A minibinder against a bacterial Tox-PL domain-containing protein

Target sequence: MFAGSIRSINRRRGTMNCVNCAVATDAMLAGRPASALLGDYARISILEQIFGAKFSQPCDILSVSQALLAAGTGSRAIVFGARSGDIGHVFNAMNQAGVIRFLDGQTGAAAVLDDFVDFRFLRTG

Starting binder sequence: MKKTIKEYRKIILKKLRKRYGKSISIKKIKLYKDSYGEPEFFVYVRDKNEPDEDNITAYSKIK

A model of the two together, with the target as the first chain:
Amino acid sequence: MFAGSIRSINRRRGTMNCVNCAVATDAMLAGRPASALLGDYARISILEQIFGAKFSQPCDILSVSQALLAAGTGSRAIVFGARSGDIGHVFNAMNQAGVIRFLDGQTGAAAVLDDFVDFRFLRTG
Amino acid sequence: MKKTIKEYRKIILKKLRKRYGKSISIKKIKLYKDSYGEPEFFVYVRDKNEPDEDNITAYSKIK
Repeated sequence: MFAGSIRSINRRRGTMNCVNCAVATDAMLAGRPASALLGDYARISILEQIFGAKFSQPCDILSVSQALLAAGTGSRAIVFGARSGDIGHVFNAMNQAGVIRFLDGQTGAAAVLDDFVDFRFLRTG
Repeated sequence: MKKTIKEYRKIILKKLRKRYGKSISIKKIKLYKDSYGEPEFFVYVRDKNEPDEDNITAYSKIK
């Protein structure tokens, strides 16, 4: 049972806080209410330390979906999308009853998967 | 030159209260090092006005 709405994660409308939003979104998906502060710069490697896991090698989005399908209902990940010549972005994925959902707490909506050259993911649950 | 975790906590709390108001307290602070050995902090923050919700932020390059 989720603890809130994806729309409330980034209610302070931070524009450089996607790492904060990903951690808060993961907490919400795990049943713990959370939101993201505006925040300062954070490298995605901090997520490996927070969750005690490593990001995958670069892969396509189908690989992320297949990993969560194999892991079963309720499995979760943080996904990093790399961009050519620009900063990448992090967002969340969850297996909800066999449907893989990609969620962006910074935008408050489904994650837009276009414009990334590849992905890496880190299991959070 | 290196500060203790208690000294960093004081600096971070001051920054949080300046930005978000005096109702803020730090619930939990975790210290990490980046690939260059510089400290990074991940902070779980409670706001008296939002008592059931964690607020989450990161800080880097605090000297």

The site on the Tox-PL domain-containing protein centred on a strand and the loop following it. Strand 3 of the 63-residue binder paired with this stretch through backbone hydrogen bonds to target Pro33, Ser35 and Leu37, and several binder side chains gathered around that leucine. Target Val23, Ala24, Ile46 and Ile50 provided a hydrophobic helical surface, while target Arg11 formed salt bridges with an acidic binder loop.

All structures and binding effects described here were computed and would need confirming by experiment. Each variant was made from, and compared with, the best design so far, called the reference. Residues belong to the binder unless marked as the target's.

(1) In the Y32S/I56T/T57H variant, the predicted bond with the target was about as strong as in the starting design, which remained the reference. Ser32 kept the tyrosine's contact with target Ile46 but lost target Gln49 and Ile50. Thr56 traded packing against target Val23 and Ala24 for hydrogen bonds with target Asn20, and His57 added a hydrogen bond to the backbone of target Leu38. Polar gains may have offset the lost packing.

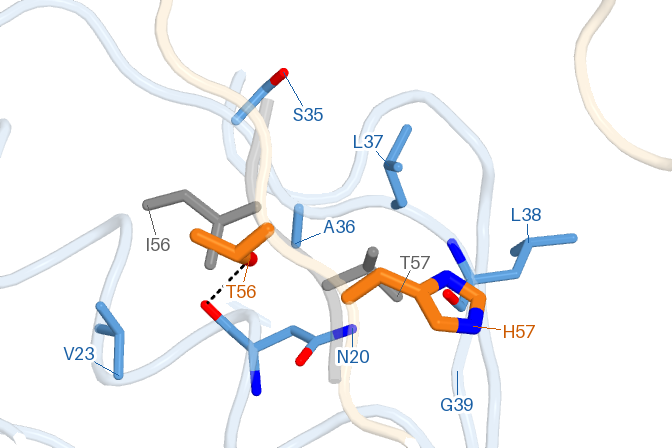
I56T and T57H near target Asn20, Val23, Leu37 and Leu38, with old side chains gray, new ones orange and target residues blue. Only one of the repeated predictions is pictured each time, with dashes for its possible hydrogen bonds; a bond that most other predictions lack is treated as absent in the text.

(2) With E53V, T57H and A58R, the binder was expected to bind far less tightly. No reliable complex could be modelled. Valine cannot reproduce the salt bridge from Glu53 to target Arg11 or its hydrogen bond to target Ser35, although the loss could not be assigned to any one change.

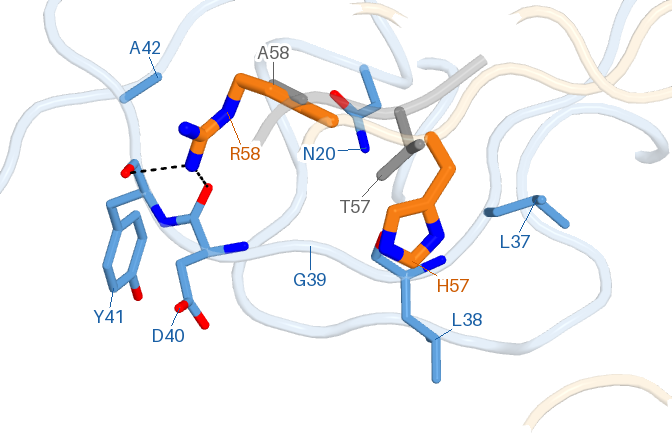
T57H and A58R near target Asn20, Leu37 and Tyr41.

(3) The K33I/N55Q/T57I variant's predicted affinity rose far above that of the reference. In strand 3, Gln55 gave up the asparagine's hydrogen bonds to target Arg12 and Ser35 but stayed against target Leu37. Ile57 offered that leucine a more hydrophobic partner than threonine, a plausible benefit, and neighbouring Ile56 gained contact with target Asn20. Ile33, in strand 1, made no lasting contact. The contributions were not separated, and all three changes were carried forward in the new reference.

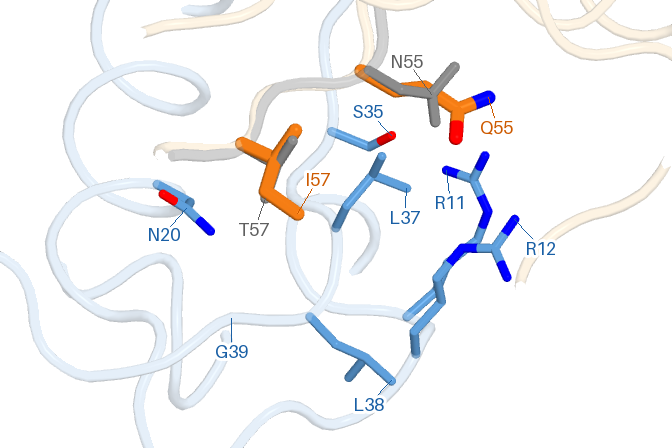
N55Q and T57I near target Arg12, Ser35 and Leu37.

(4) When the binder underwent R19L, D34Y and I57L, its complex was predicted to form less readily. Positions 19 and 34 at most grazed the target, before and after. Leu57 still met target Leu37, but Tyr32 lost target Ile50 and Ile56 lost target Asn20. This suggested a looser fit, despite a new hydrogen bond from Gln55 to target Arg12.

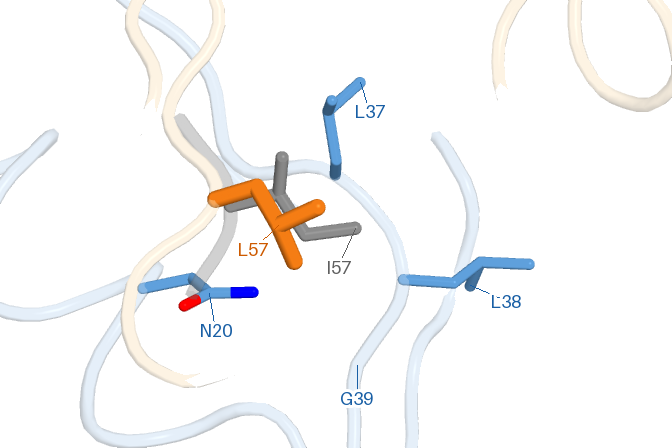
I57L near target Asn20, Leu37 and Leu38.

(5) Q55L left predicted binding essentially unchanged, and Gln55 was retained. Leucine lay against target Leu37 as glutamine had, although Tyr20 lost contact with target Arg12. The amide at position 55 therefore appeared dispensable.

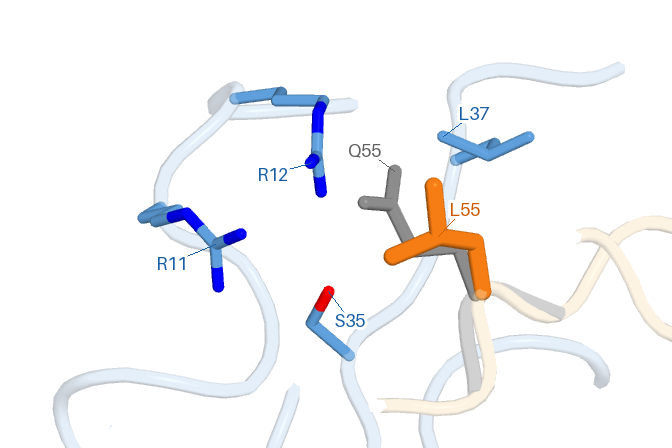
Q55L near target Arg12, Ser35 and Leu37.

(6) In the D54Y variant, the modelled bond with the target was far weaker than in the reference. The tyrosine, in strand 3, reached target Ala27 and Ala34, but the backbone hydrogen bond to target Pro33 disappeared. Asp52 replaced Glu53 as a partner of target Arg11, and Val45 lost target Leu37. Accommodating the ring seemingly disturbed both strand and loop.

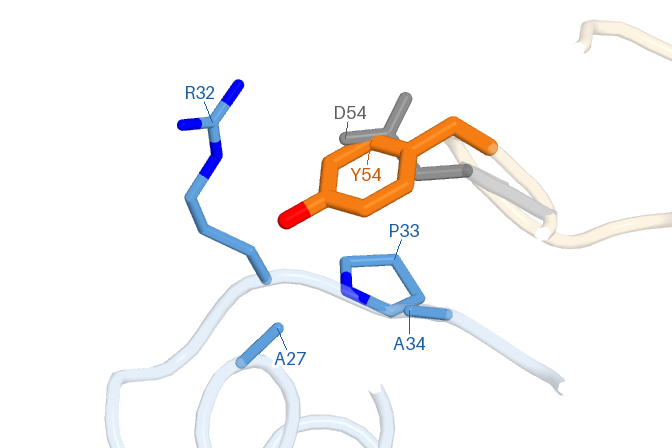
D54Y near target Ala27, Pro33 and Ala34.

(7) With R19M, D52V and Q55T, the binder was expected to bind much less tightly, and its placement was uncertain. Arg19 and Asp52 had only brushed the target, whereas Gln55 had rested against target Leu37. A short, branched residue at position 55 or a less polar loop could have been responsible.

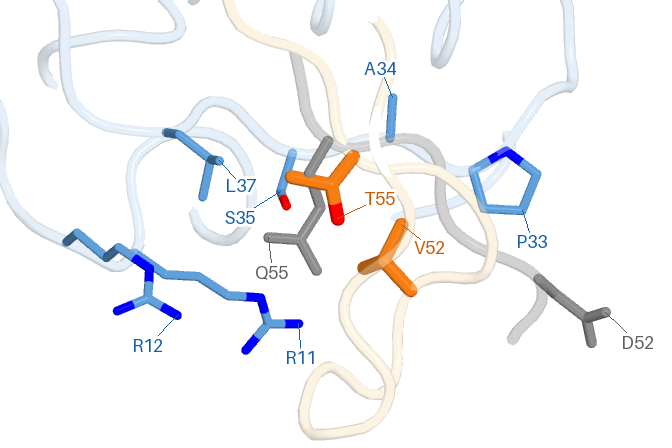
Q55T and D52V near target Arg11, Pro33 and Leu37.

(8) The D52I variant's computed affinity sank far below that of the reference. Aspartate had only skimmed target Pro33, while isoleucine settled against target Ala34 and Ser35. Adjacent Glu53 lost its salt bridge to target Arg11 and its packing with target Pro33 and Ala34. The new hydrophobic contact apparently displaced a more useful loop arrangement.

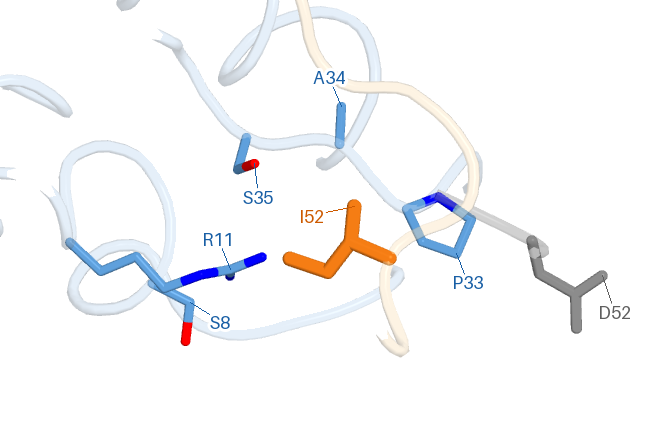
D52I near target Arg11, Ala34 and Ser35, with the old binder laid onto the new pose.

(9) After D52N, D54T and Q55A, the complex was predicted to form far less readily. Thr54 preserved the backbone pairing and Ala55 still touched target Leu37, though Glu53 lost target Ala34. These contacts did little to explain so large a drop, which may have reflected the smaller side chain at position 55 or the loss of negative charge.

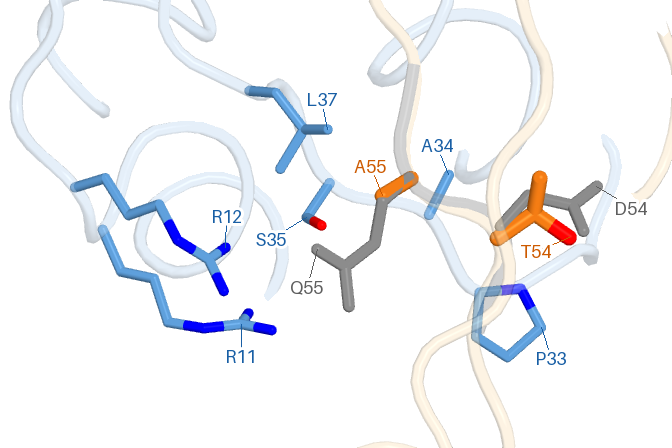
D54T and Q55A near target Pro33, Ser35 and Leu37.

(10) Q55S greatly weakened predicted binding. Serine added a hydrogen bond to target Ser35 and remained in contact with target Leu37. Its short side chain probably covered that leucine less well than glutamine or leucine had.

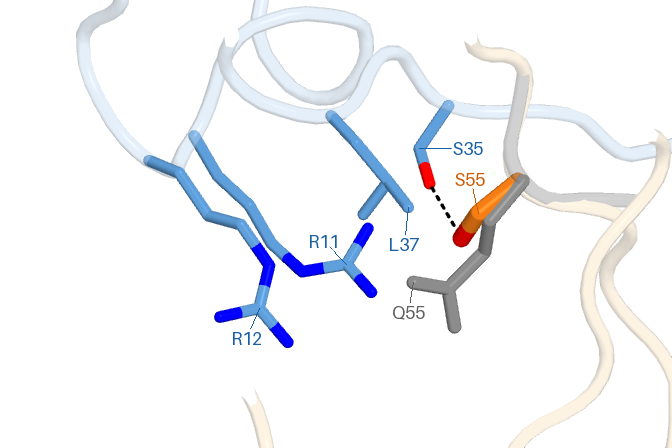
Q55S near target Ser35 and Leu37.

(11) In the F42T variant, the computed bond with the target was much weaker than in the reference. Phe42, in strand 2, had spanned target Val23, Ile46 and Ile50, whereas threonine reached only the last of these. Ile56 also lost target Asn20. The large nonpolar ring seemed necessary to cover this helical surface.

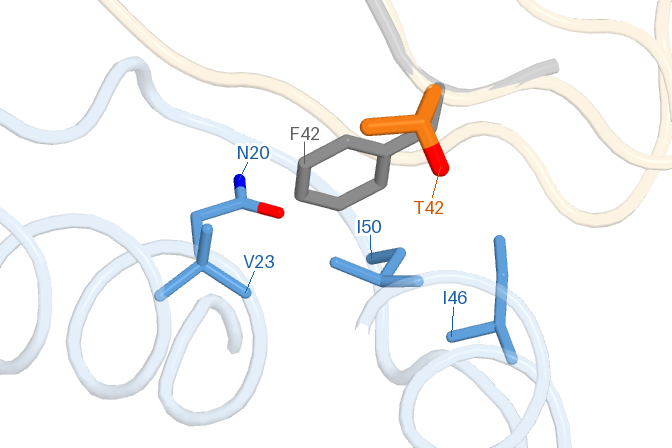
F42T near target Val23, Ile46 and Ile50.

(12) With E53D, the binder was expected to bind less tightly. Aspartate kept the loop's contacts with target Arg11, Pro33, Ala34 and Ser35, and polar contacts were gained elsewhere, so the contacts did not account for the decline. Glutamate's extra methylene may have allowed better geometry.

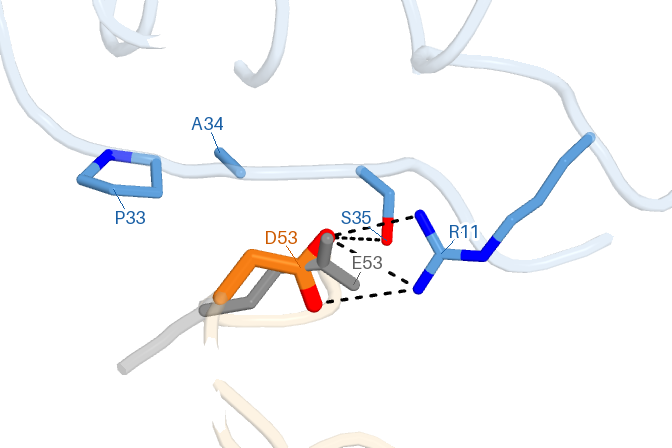
E53D near target Arg11, Pro33 and Ser35.

(13) The R19Y/F42I/I56F variant's predicted affinity fell far below that of the reference. Tyr19, in helix 1, gained packing with target Leu38, but Ile42 lost target Val23. Phe56 kept the strand pairing and target Val23 while losing target Asn20 and Ala24. Position 42 may have become too small, position 56 too bulky, or both.

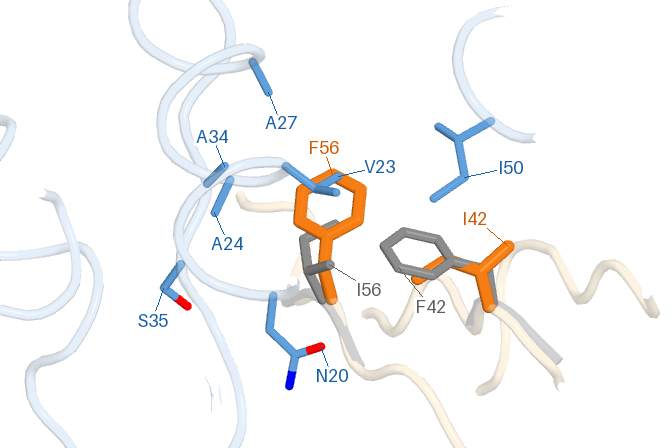
I56F and F42I near target Asn20, Val23, Ala24 and Ile50.

(14) When the binder underwent Q55I, its complex was expected to form much less readily. Isoleucine still met target Leu37, but Val45 lost that contact and Ile56 lost target Asn20. Because leucine had been tolerated, the likely problem was branching next to the backbone, at the beta carbon.

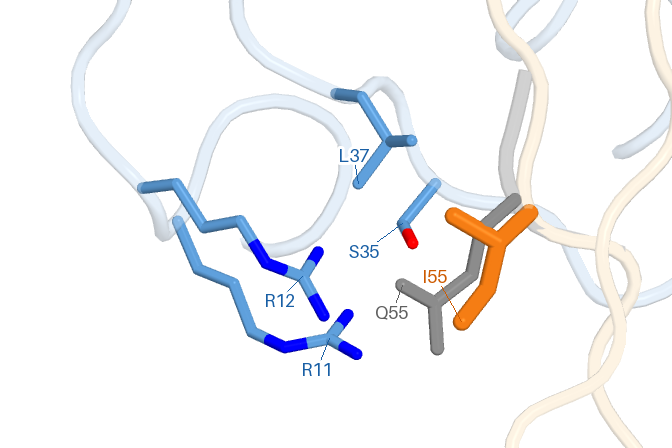
Q55I near target Arg12, Ser35 and Leu37.

(15) Y20T, E40D and F42Y together sharply weakened modelled binding. Thr20, in helix 1, only grazed target Arg12 and Leu37 and lacked the tyrosine's hydrogen bond to the backbone of target Leu38. In strand 2, shortening Glu40 removed a salt bridge to target Arg43, and Tyr42 kept only target Ile50, perhaps because its hydroxyl suited the nonpolar surface poorly. Any of these losses could have contributed.

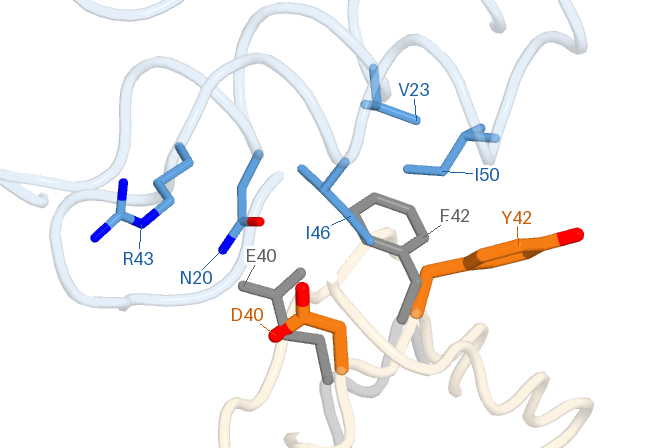
F42Y and E40D near target Val23, Arg43, Ile46 and Ile50.

(16) In the Q55P/I56N/I57F variant, the predicted bond with the target was far weaker than in the reference, and no dependable binding mode emerged. All three changes lay in the pairing strand. Proline may have distorted it, asparagine put a polar group where isoleucine had met target Val23 and Ala24, and phenylalanine may have crowded target Leu37.

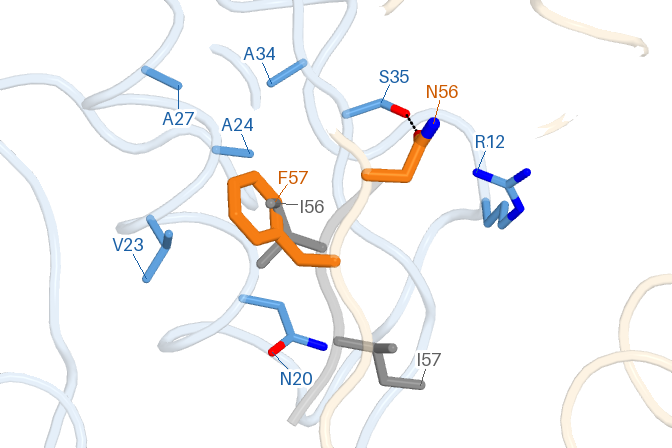
I56N and I57F near target Asn20, Val23 and Ala24.

(17) With I56V, the binder was expected to bind more tightly, and this variant became the reference. Valine retained the packing against target Asn20, Val23 and Ala24 and the backbone hydrogen bonds to target Ser35 and Leu37. The unchanged contacts did not explain the gain, but a slightly smaller hydrophobic side chain may have seated the strand more comfortably.

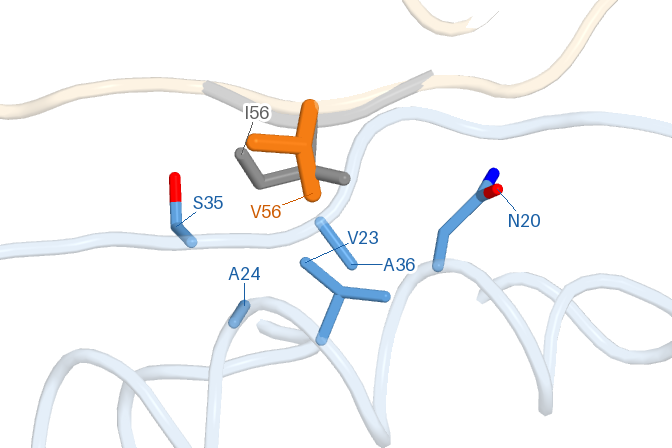
I56V near target Asn20, Val23 and Ala24.

(18) The E53Y variant's computed affinity sank below that of the new reference. Tyrosine still lay against target Pro33 and Ala34 but lost the salt bridge to target Arg11 and the hydrogen bond to target Ser35. Val56 also lost target Val23. Packing alone apparently could not replace the carboxylate.

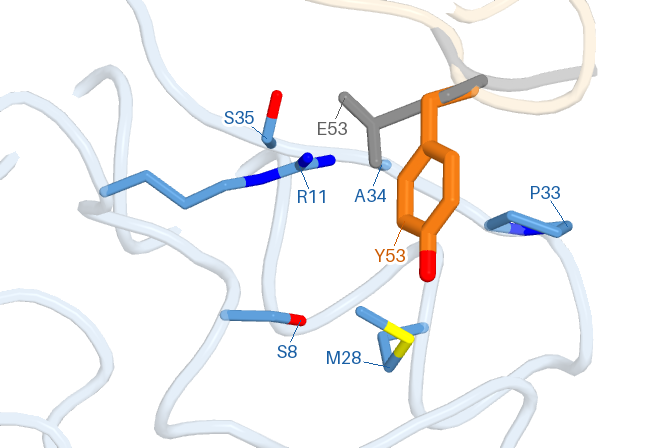
E53Y near target Arg11, Pro33, Ala34 and Ser35.

(19) After Y8R, E53K and V56D, the complex was predicted to form far less readily, and the binder could not be placed reliably. Tyr8 had made no persistent target contact. Lys53 may have been repelled by target Arg11, and Asp56 would have had to bury a charge against target Val23 and Ala24.

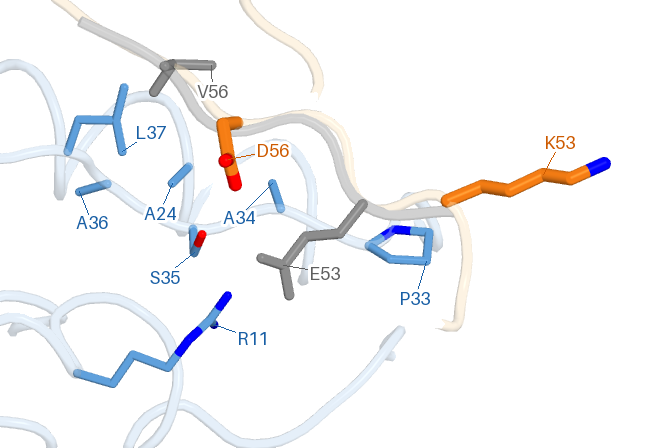
V56D and E53K near target Arg11, Ala24 and Ser35, with the variant laid onto the earlier design's pose.

The best design was variant 17, which carried K33I, N55Q, I56V and T57I. It was predicted to bind far more strongly than the starting design, through a confidently modelled interface.

Final binder sequence: MKKTIKEYRKIILKKLRKRYGKSISIKKIKLYIDSYGEPEFFVYVRDKNEPDEDQVIAYSKIK

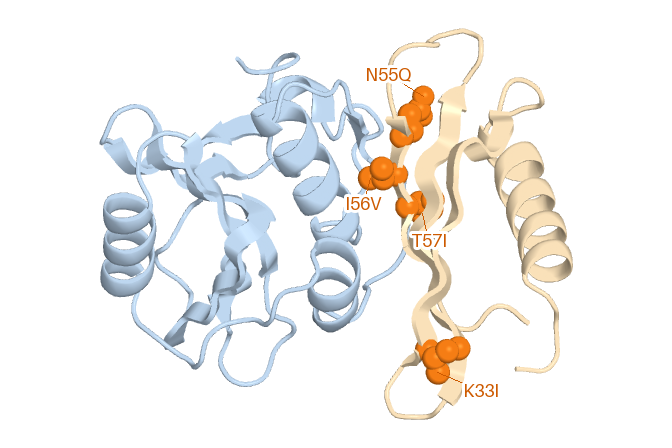
The whole final complex, with the target pale blue, the binder pale orange and side chains that differ from the start as orange spheres.

Overall, the predictions favored a binder strand paired through positions 54 and 56 with the backbone of target Pro33, Ser35 and Leu37. At position 56, facing target Asn20, Val23 and Ala24, small hydrophobic valine did best. Position 55 favored glutamine or leucine, which have some length and no beta branch, over serine or isoleucine. Tyr20, Val45 and Ile57 completed the cover of target Leu37, although their individual contributions were not isolated.

Beside the strand, the favored design placed Phe42 and Tyr32 on the hydrophobic helices, Asp34 opposite target Arg43, and Glu50 and Glu53 opposite target Arg11. Position 53 appeared to need both the charge and the length of glutamate. The predictions argued against a small polar residue at 42, a hydrophobic one at 52 and a bulky ring at 54. Less directly, combined changes argued against proline in the pairing strand, positive charge at 53, and bulk or charge at 56. Added contacts brought no predicted benefit where they came at the expense of the strand pairing or the Glu53 salt bridge.